Interviewer: A phenylalanine on a helix, with several nanobody side chains gathered around it, marks this site on a bacterial addiction module antidote protein of the HigA family.

The target is: MSRPAVHPGKILAGELLQLGVSPTELSRLINVPPNRITQIIHGRRNITGDTALRLGHWFRNSAQFWLNLQSAYDISLAEEKAGDEIEKLPVRGDPANTSESPHQRRKMGGGR

The starting nanobody is: EVQLVESGGGLVQPGGSLRLSCAASGRIPDINTMAWYRQAPGKGRELVAGIILLALKDYADSVKGRFTISRDNAKNTLYLQMNSLRPEDTAVYYCAAHKLGGLDSPYFRESEFDYWGQGTLVTVSS

Structure prediction before any mutation:
Amino acid sequence: MSRPAVHPGKILAGELLQLGVSPTELSRLINVPPNRITQIIHGRRNITGDTALRLGHWFRNSAQFWLNLQSAYDISLAEEKAGDEIEKLPVRGDPANTSESPHQRRKMGGGR
Amino acid sequence: EVQLVESGGGLVQPGGSLRLSCAASGRIPDINTMAWYRQAPGKGRELVAGIILLALKDYADSVKGRFTISRDNAKNTLYLQMNSLRPEDTAVYYCAAHKLGGLDSPYFRESEFDYWGQGTLVTVSS
């Protein structure tokens, strides 16, 4: 049953279809440019805080709901791309982490 | 607070159909995600179908094409239409709901549901 998260724009598009509200009408109702809504629906634009607040207000839920959908998508996409690689990385407290050479130097005096 | 009450369970012959209902009381706009789970005798509880808001739906592979989840916000009710029932569908079916406030993915992880119904028994037997 564990399915990858979908772009929140797919969820938004499905909701608008069920409600009989066009993306253009939604953009008018929440006072954003129409391109913002259509780009989100097509997965070309992520939901940010401002959009999440406006959607949460209109849908009578919360900005946090929409941001959680975005976060789930971002993590799911990253896991698909690099999950196996990331699982092989060291974790904090692994003895291998403490064996790194102490002789590695950094240049002092930032900005110069 | 949200309370969930399931109904519609019963005894049905293989190949038959049932429609489960889950009446929700309380603050429905705060409930974004709902699901049906089931628990057969001697087994763990498993996800059957999940829904986010009205349109995003997902199903266990074992029930795809046979079961349909839906939600009626006007009546605050979650439904599960079960067609082509098989003996292995025999279980207690539970309605679950949660608010997606700060929860991790995936959407339908059992431990993240805040509210659970008492369950309704579905028996598929000749």

Designer: All structures and outcomes here are computed, not measured. Numbering runs sequentially along each chain, without an antibody scheme. Each step is compared with the reference, the best design so far.

Interviewer: In the binder's CDR3, Leu103 only grazes target Asn68. What does L103Y do?

Designer: The modelled interaction is essentially unchanged, so leucine stays. Tyr103 rests against Asn68 and binder Ser105 gains contacts with target Arg3 and Pro4, without evident benefit.

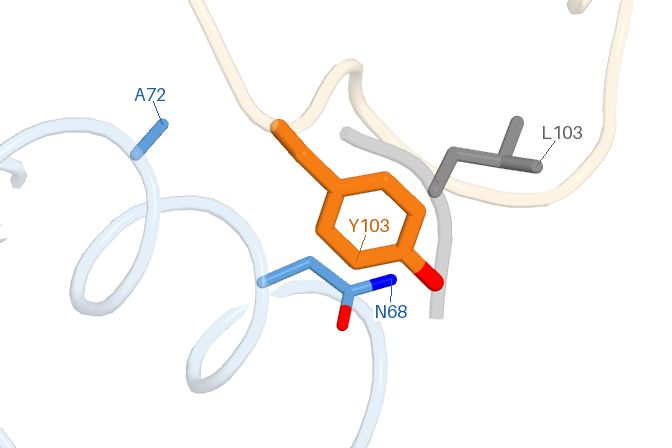
L103Y near target Asn68 and Ala72, with the old side chain gray and overlaid on the new pose, the new one orange and target residues blue. In every panel, a dashed line is a polar contact in that particular model; the text counts only contacts that most of the models share.

Interviewer: Ile52 in CDR2 lies against that phenylalanine, target Phe65. What about I52N?

Designer: A large predicted loss. No reliable pose emerges, perhaps because a polar amide cannot replace a hydrophobic side chain beside the ring.

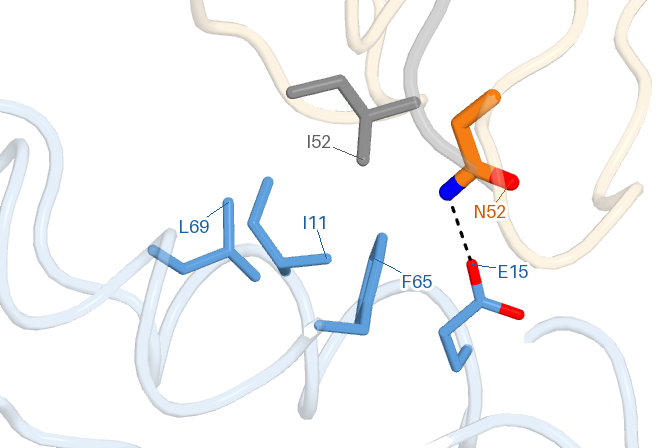
I52N with target Ile11, Glu15, Phe65 and Leu69.

Interviewer: Leu100 in CDR3 also leans on target Phe65. How does L100D fare?

Designer: The prediction is about level, and the reference stands. Aspartate only skims target Ser62, Gln64, Phe65 and Asn68, so this position seems more forgiving than 52.

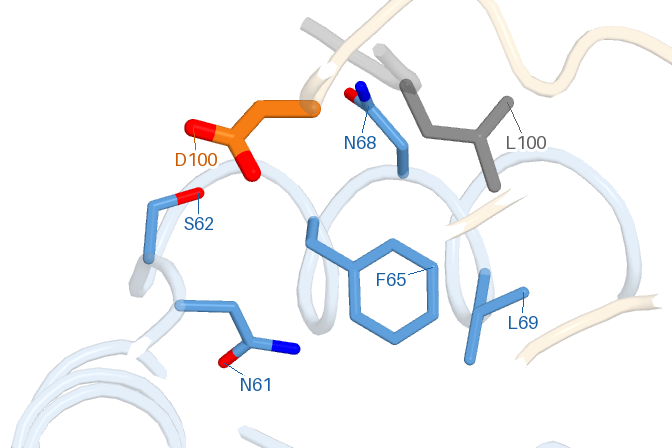
L100D with target Asn61, Ser62, Phe65, Asn68 and Leu69.

Interviewer: Binder Ile52 rests on target Phe65, and Gly101 in CDR3 brushes target Asn68. What about I52N together with G101N?

Designer: The modelled interaction gets much weaker. The binder's placement is uncertain, as with I52N alone, and losing Ile52 is probably explanation enough.

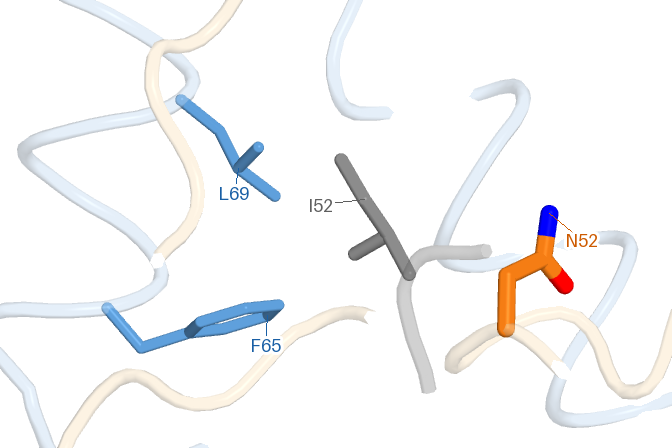
I52N with target Phe65 and Leu69.

Interviewer: Asp58 in CDR2 contacts target Met1 and Arg3, while Gly102 in CDR3 grazes target Asn68. What follows from D58N with G102S?

Designer: The pair is predicted to destabilize the complex. Asn58 hydrogen-bonds to Arg3, Ser102 finds no lasting partner, and binder positions 47 and 58 both lose Met1. Removing a negative charge near arginine may hurt, but neither replacement is isolated.

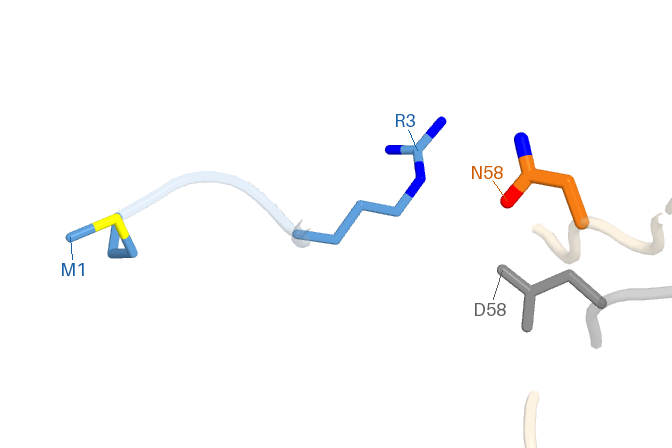
D58N with target Met1 and Arg3.

Interviewer: Asn32 in CDR1 hydrogen-bonds to target Asn61 and touches Phe65. What about N32R?

Designer: The modelled interaction gets weaker. Arginine lies against both residues without that bond, and may be too long here.

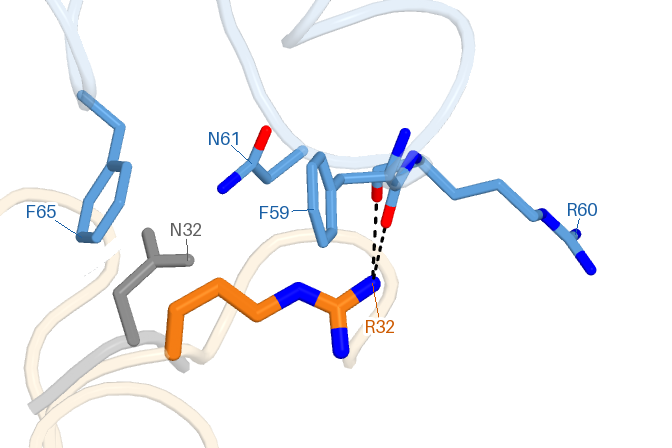
N32R with target Phe59, Arg60, Asn61 and Phe65.

Interviewer: Suppose that position takes N32D, alongside P106D in CDR3, where proline brushes target Ser2 and Arg3?

Designer: That brings a predicted gain, and both enter the reference. Asp32 keeps asparagine's contacts and also nestles against target Asn61, while Asp106 grazes Ser2. Binder Ser105 now bonds to the target's Arg3 backbone and touches Ala5, though binder Tyr107 loses target Leu69. Either replacement could be responsible.

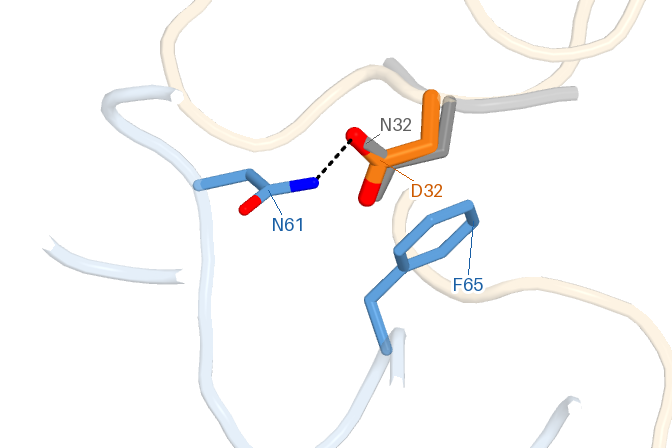
N32D with target Asn61 and Phe65.

Interviewer: In CDR3, Asp104 skims target Ala72, and Tyr107 sits on target Ala5 and hydrogen-bonds to the Val6 backbone. What do D104L and Y107V do?

Designer: They are predicted to destabilize the complex greatly. Leu104 reaches target Leu69, Val107 has no stable contact, and the binder shifts, losing hydrogen bonds from its Asp32 and Ser105. Valine may be too short, although Leu104 could contribute.

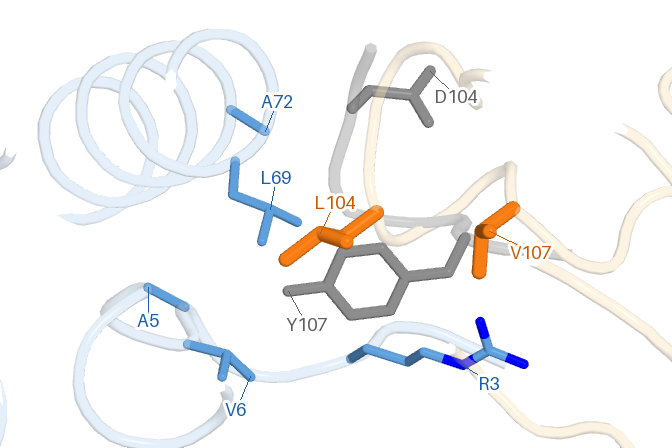
Y107V and D104L with target Arg3, Ala5, Val6, Leu69 and Ala72.

Interviewer: Binder Asp32 engages target Asn61 and Phe65. What does lengthening it with D32E give?

Designer: A predicted loss. Glutamate keeps the same charge and contacts, so those don't explain it.

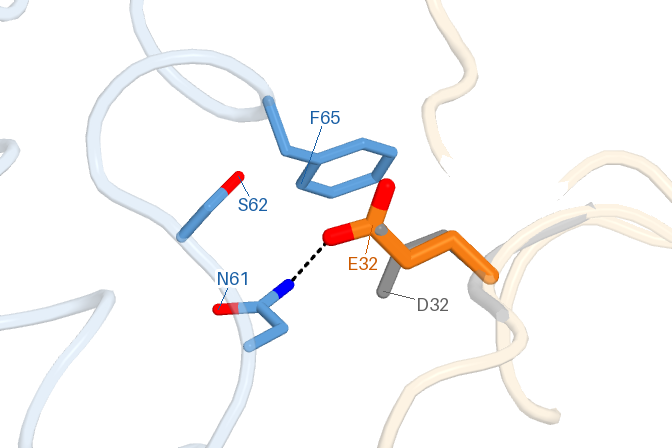
D32E with target Asn61, Ser62 and Phe65.

Interviewer: Binder Gly101 lightly touches target Phe65 and Asn68. And G101S?

Designer: The prediction hardly moves, so glycine stays. Serine merely grazes Asn68, apparently adding nothing useful.

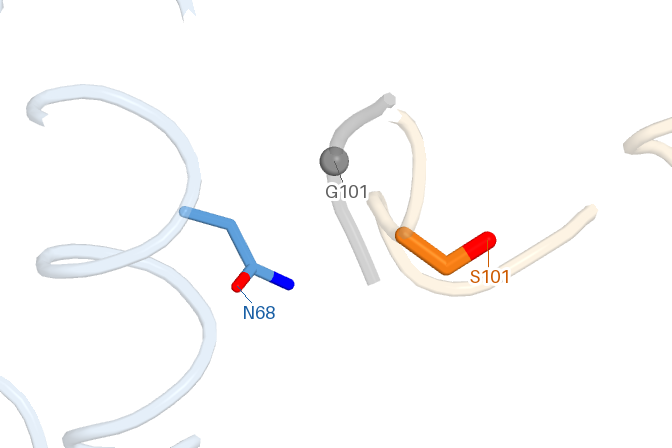
G101S near target Asn68, with the old binder overlaid on the new pose.

Interviewer: Binder Leu100 now rests on target Gln64, and binder Tyr107 still holds target Ala5 and Val6. What about L100S with Y107L?

Designer: Together they weaken the modelled interaction. Ser100 skims target Phe65 and Asn68, Leu107 touches Val6 without a hydrogen bond, and binder Ser105 loses target Arg3 and Ala5. The missing tyrosine is a plausible cause, though this step cannot separate the two.

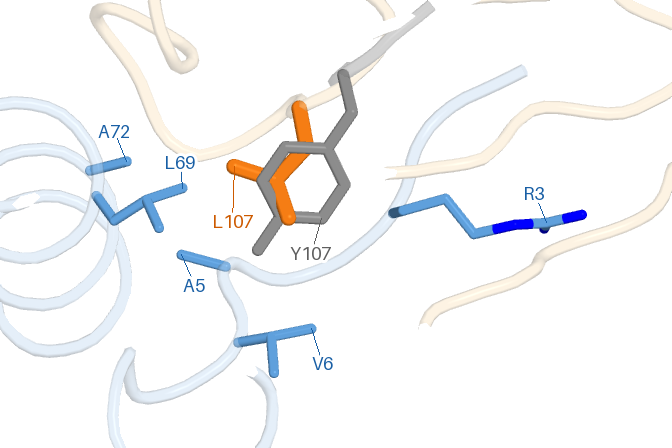
Y107L with target Arg3, Ala5, Val6, Leu69 and Ala72.

Interviewer: Leu53 in CDR2 sits among target Glu15, Phe65 and Trp66. How does L53Y turn out?

Designer: The predicted loss is large. Tyrosine gives up Trp66 and hydrogen-bonds to target Asn61, which binder Asp32 loses. The ring may be too bulky, displacing its neighbour.

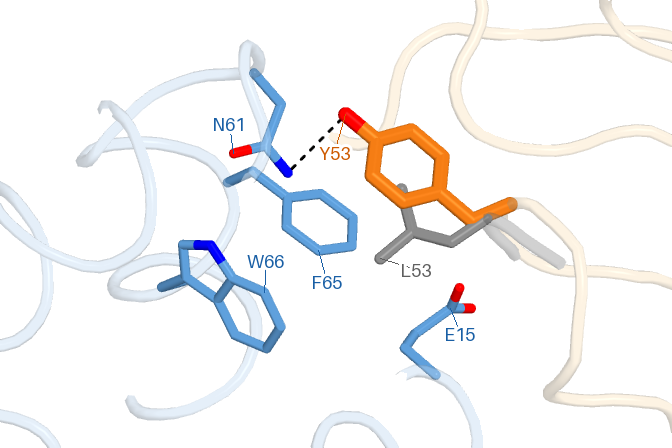
L53Y with target Glu15, Asn61, Phe65 and Trp66.

Interviewer: Back at binder Gly101, beside target Phe65 and Asn68, what does G101R do?

Designer: It is predicted to stabilize the complex and joins the reference. Arginine itself only brushes Asn68, but the backbones of binder Leu100 and Gly102 gain hydrogen bonds to target Asn68 and Ser71, respectively. Leu100 also reaches target Leu69, while binder Asp32 loses Asn61 and Leu53 loses Trp66. The benefit may come from a loop shape that serine does not encourage.

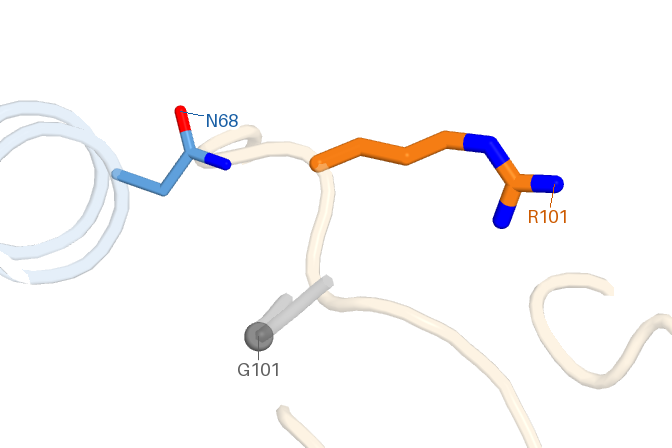
G101R near target Asn68, with the old binder overlaid on the new pose.

Interviewer: Binder Tyr107 now lies against target Val6 and Leu69. What happens with Y107M?

Designer: The modelled interaction gets far weaker. Methionine contacts target Ile11 instead, and the binder shifts, losing contact with target Gly14 and Gln18 as well as the Ser71 bond. The broad, rigid ring probably helps seat the binder.

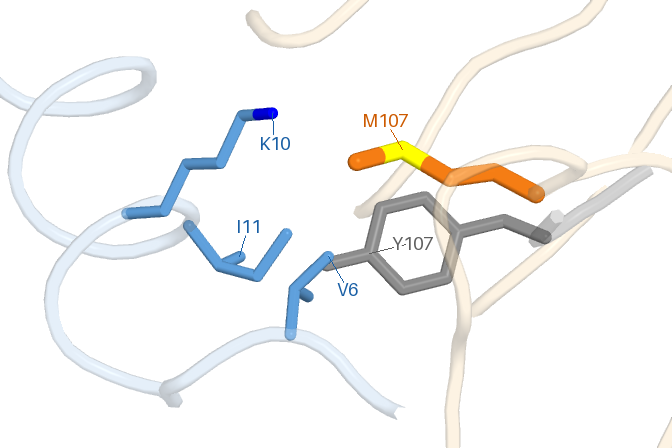
Y107M near target Val6, Lys10 and Ile11, with the old binder overlaid on the new pose.

Interviewer: Leu56 in CDR2 touches target Ile11. What about L56Y?

Designer: The modelled interaction gets stronger, making this the reference. Tyrosine keeps Ile11 and adds target Val6 and Lys10, probably covering more nonpolar surface.

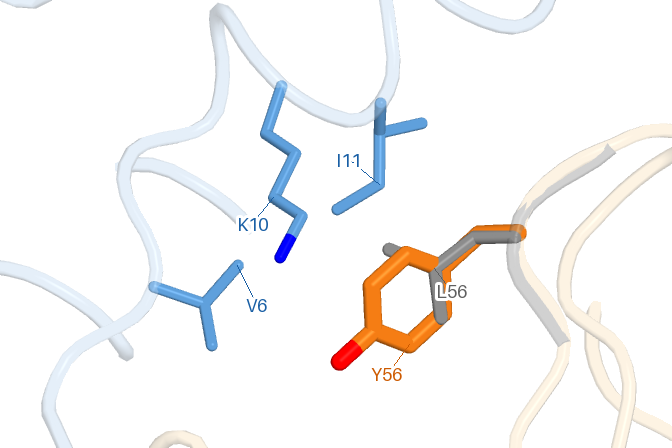
L56Y with target Val6, Lys10 and Ile11.

Interviewer: Binder Asp32 now leans on target Phe65, and binder Arg101 grazes target Asn68. What if D32N and R101G restore the original residues?

Designer: The result is a predicted loss. Asn32 bonds to target Asn61 and the Gly101 backbone to Asn68, but binder Leu100 loses its Asn68 bond and Phe65 contact, and Tyr56 loses target Lys10. A looser CDR3 might explain it, though this step isolates neither reversal.

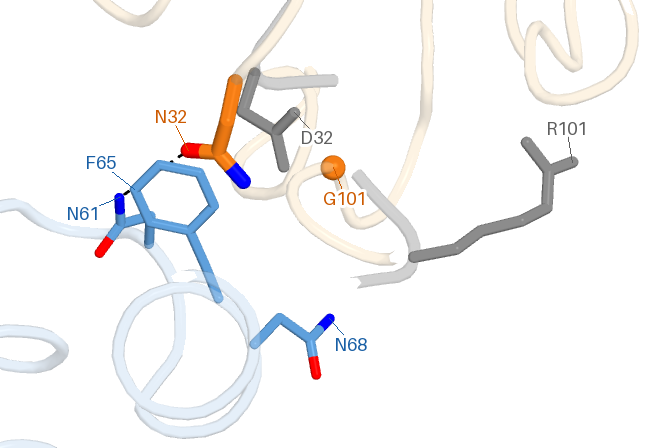
D32N and R101G with target Asn61, Phe65 and Asn68.

Interviewer: Which design comes out best overall?

Designer: The one carrying N32D, L56Y, G101R and P106D, a large predicted gain over the start, with a confidently modelled interface.

Its sequence is: EVQLVESGGGLVQPGGSLRLSCAASGRIPDIDTMAWYRQAPGKGRELVAGIILLAYKDYADSVKGRFTISRDNAKNTLYLQMNSLRPEDTAVYYCAAHKLRGLDSDYFRESEFDYWGQGTLVTVSS

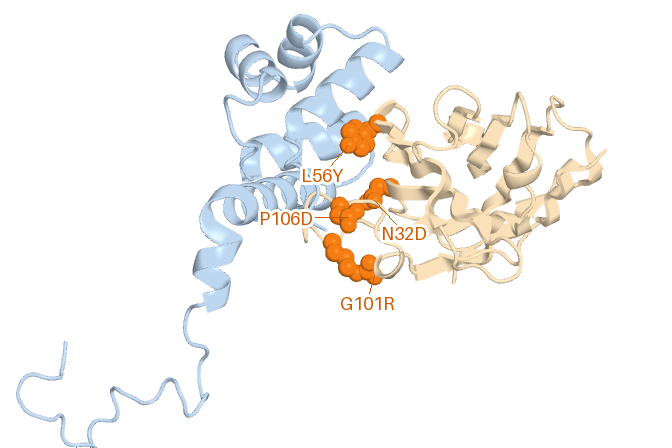
The whole final complex, with the target pale blue, the binder pale orange and the changed side chains as orange spheres.

Interviewer: What does this target want from a binder?

Designer: The predictions favor aliphatic side chains at binder positions 52 and 53 against target Phe65, with a short side chain such as aspartate at 32 beside them. They favor tyrosines at 56 and 107, which together cover target Val6, Lys10, Ile11 and Leu69.

Polar contacts surround that packing. The backbones of binder Leu54 and Ala55 bond to target Glu15, and binder Asp58 forms a salt bridge with target Arg3. CDR3, with arginine at 101, hydrogen-bonds along the target helix at Asn68, Ser71, Ala72 and Ser76.

The predictions argue against asparagine at binder position 52, tyrosine at 53, long charged side chains at 32, and giving up the ring at 107.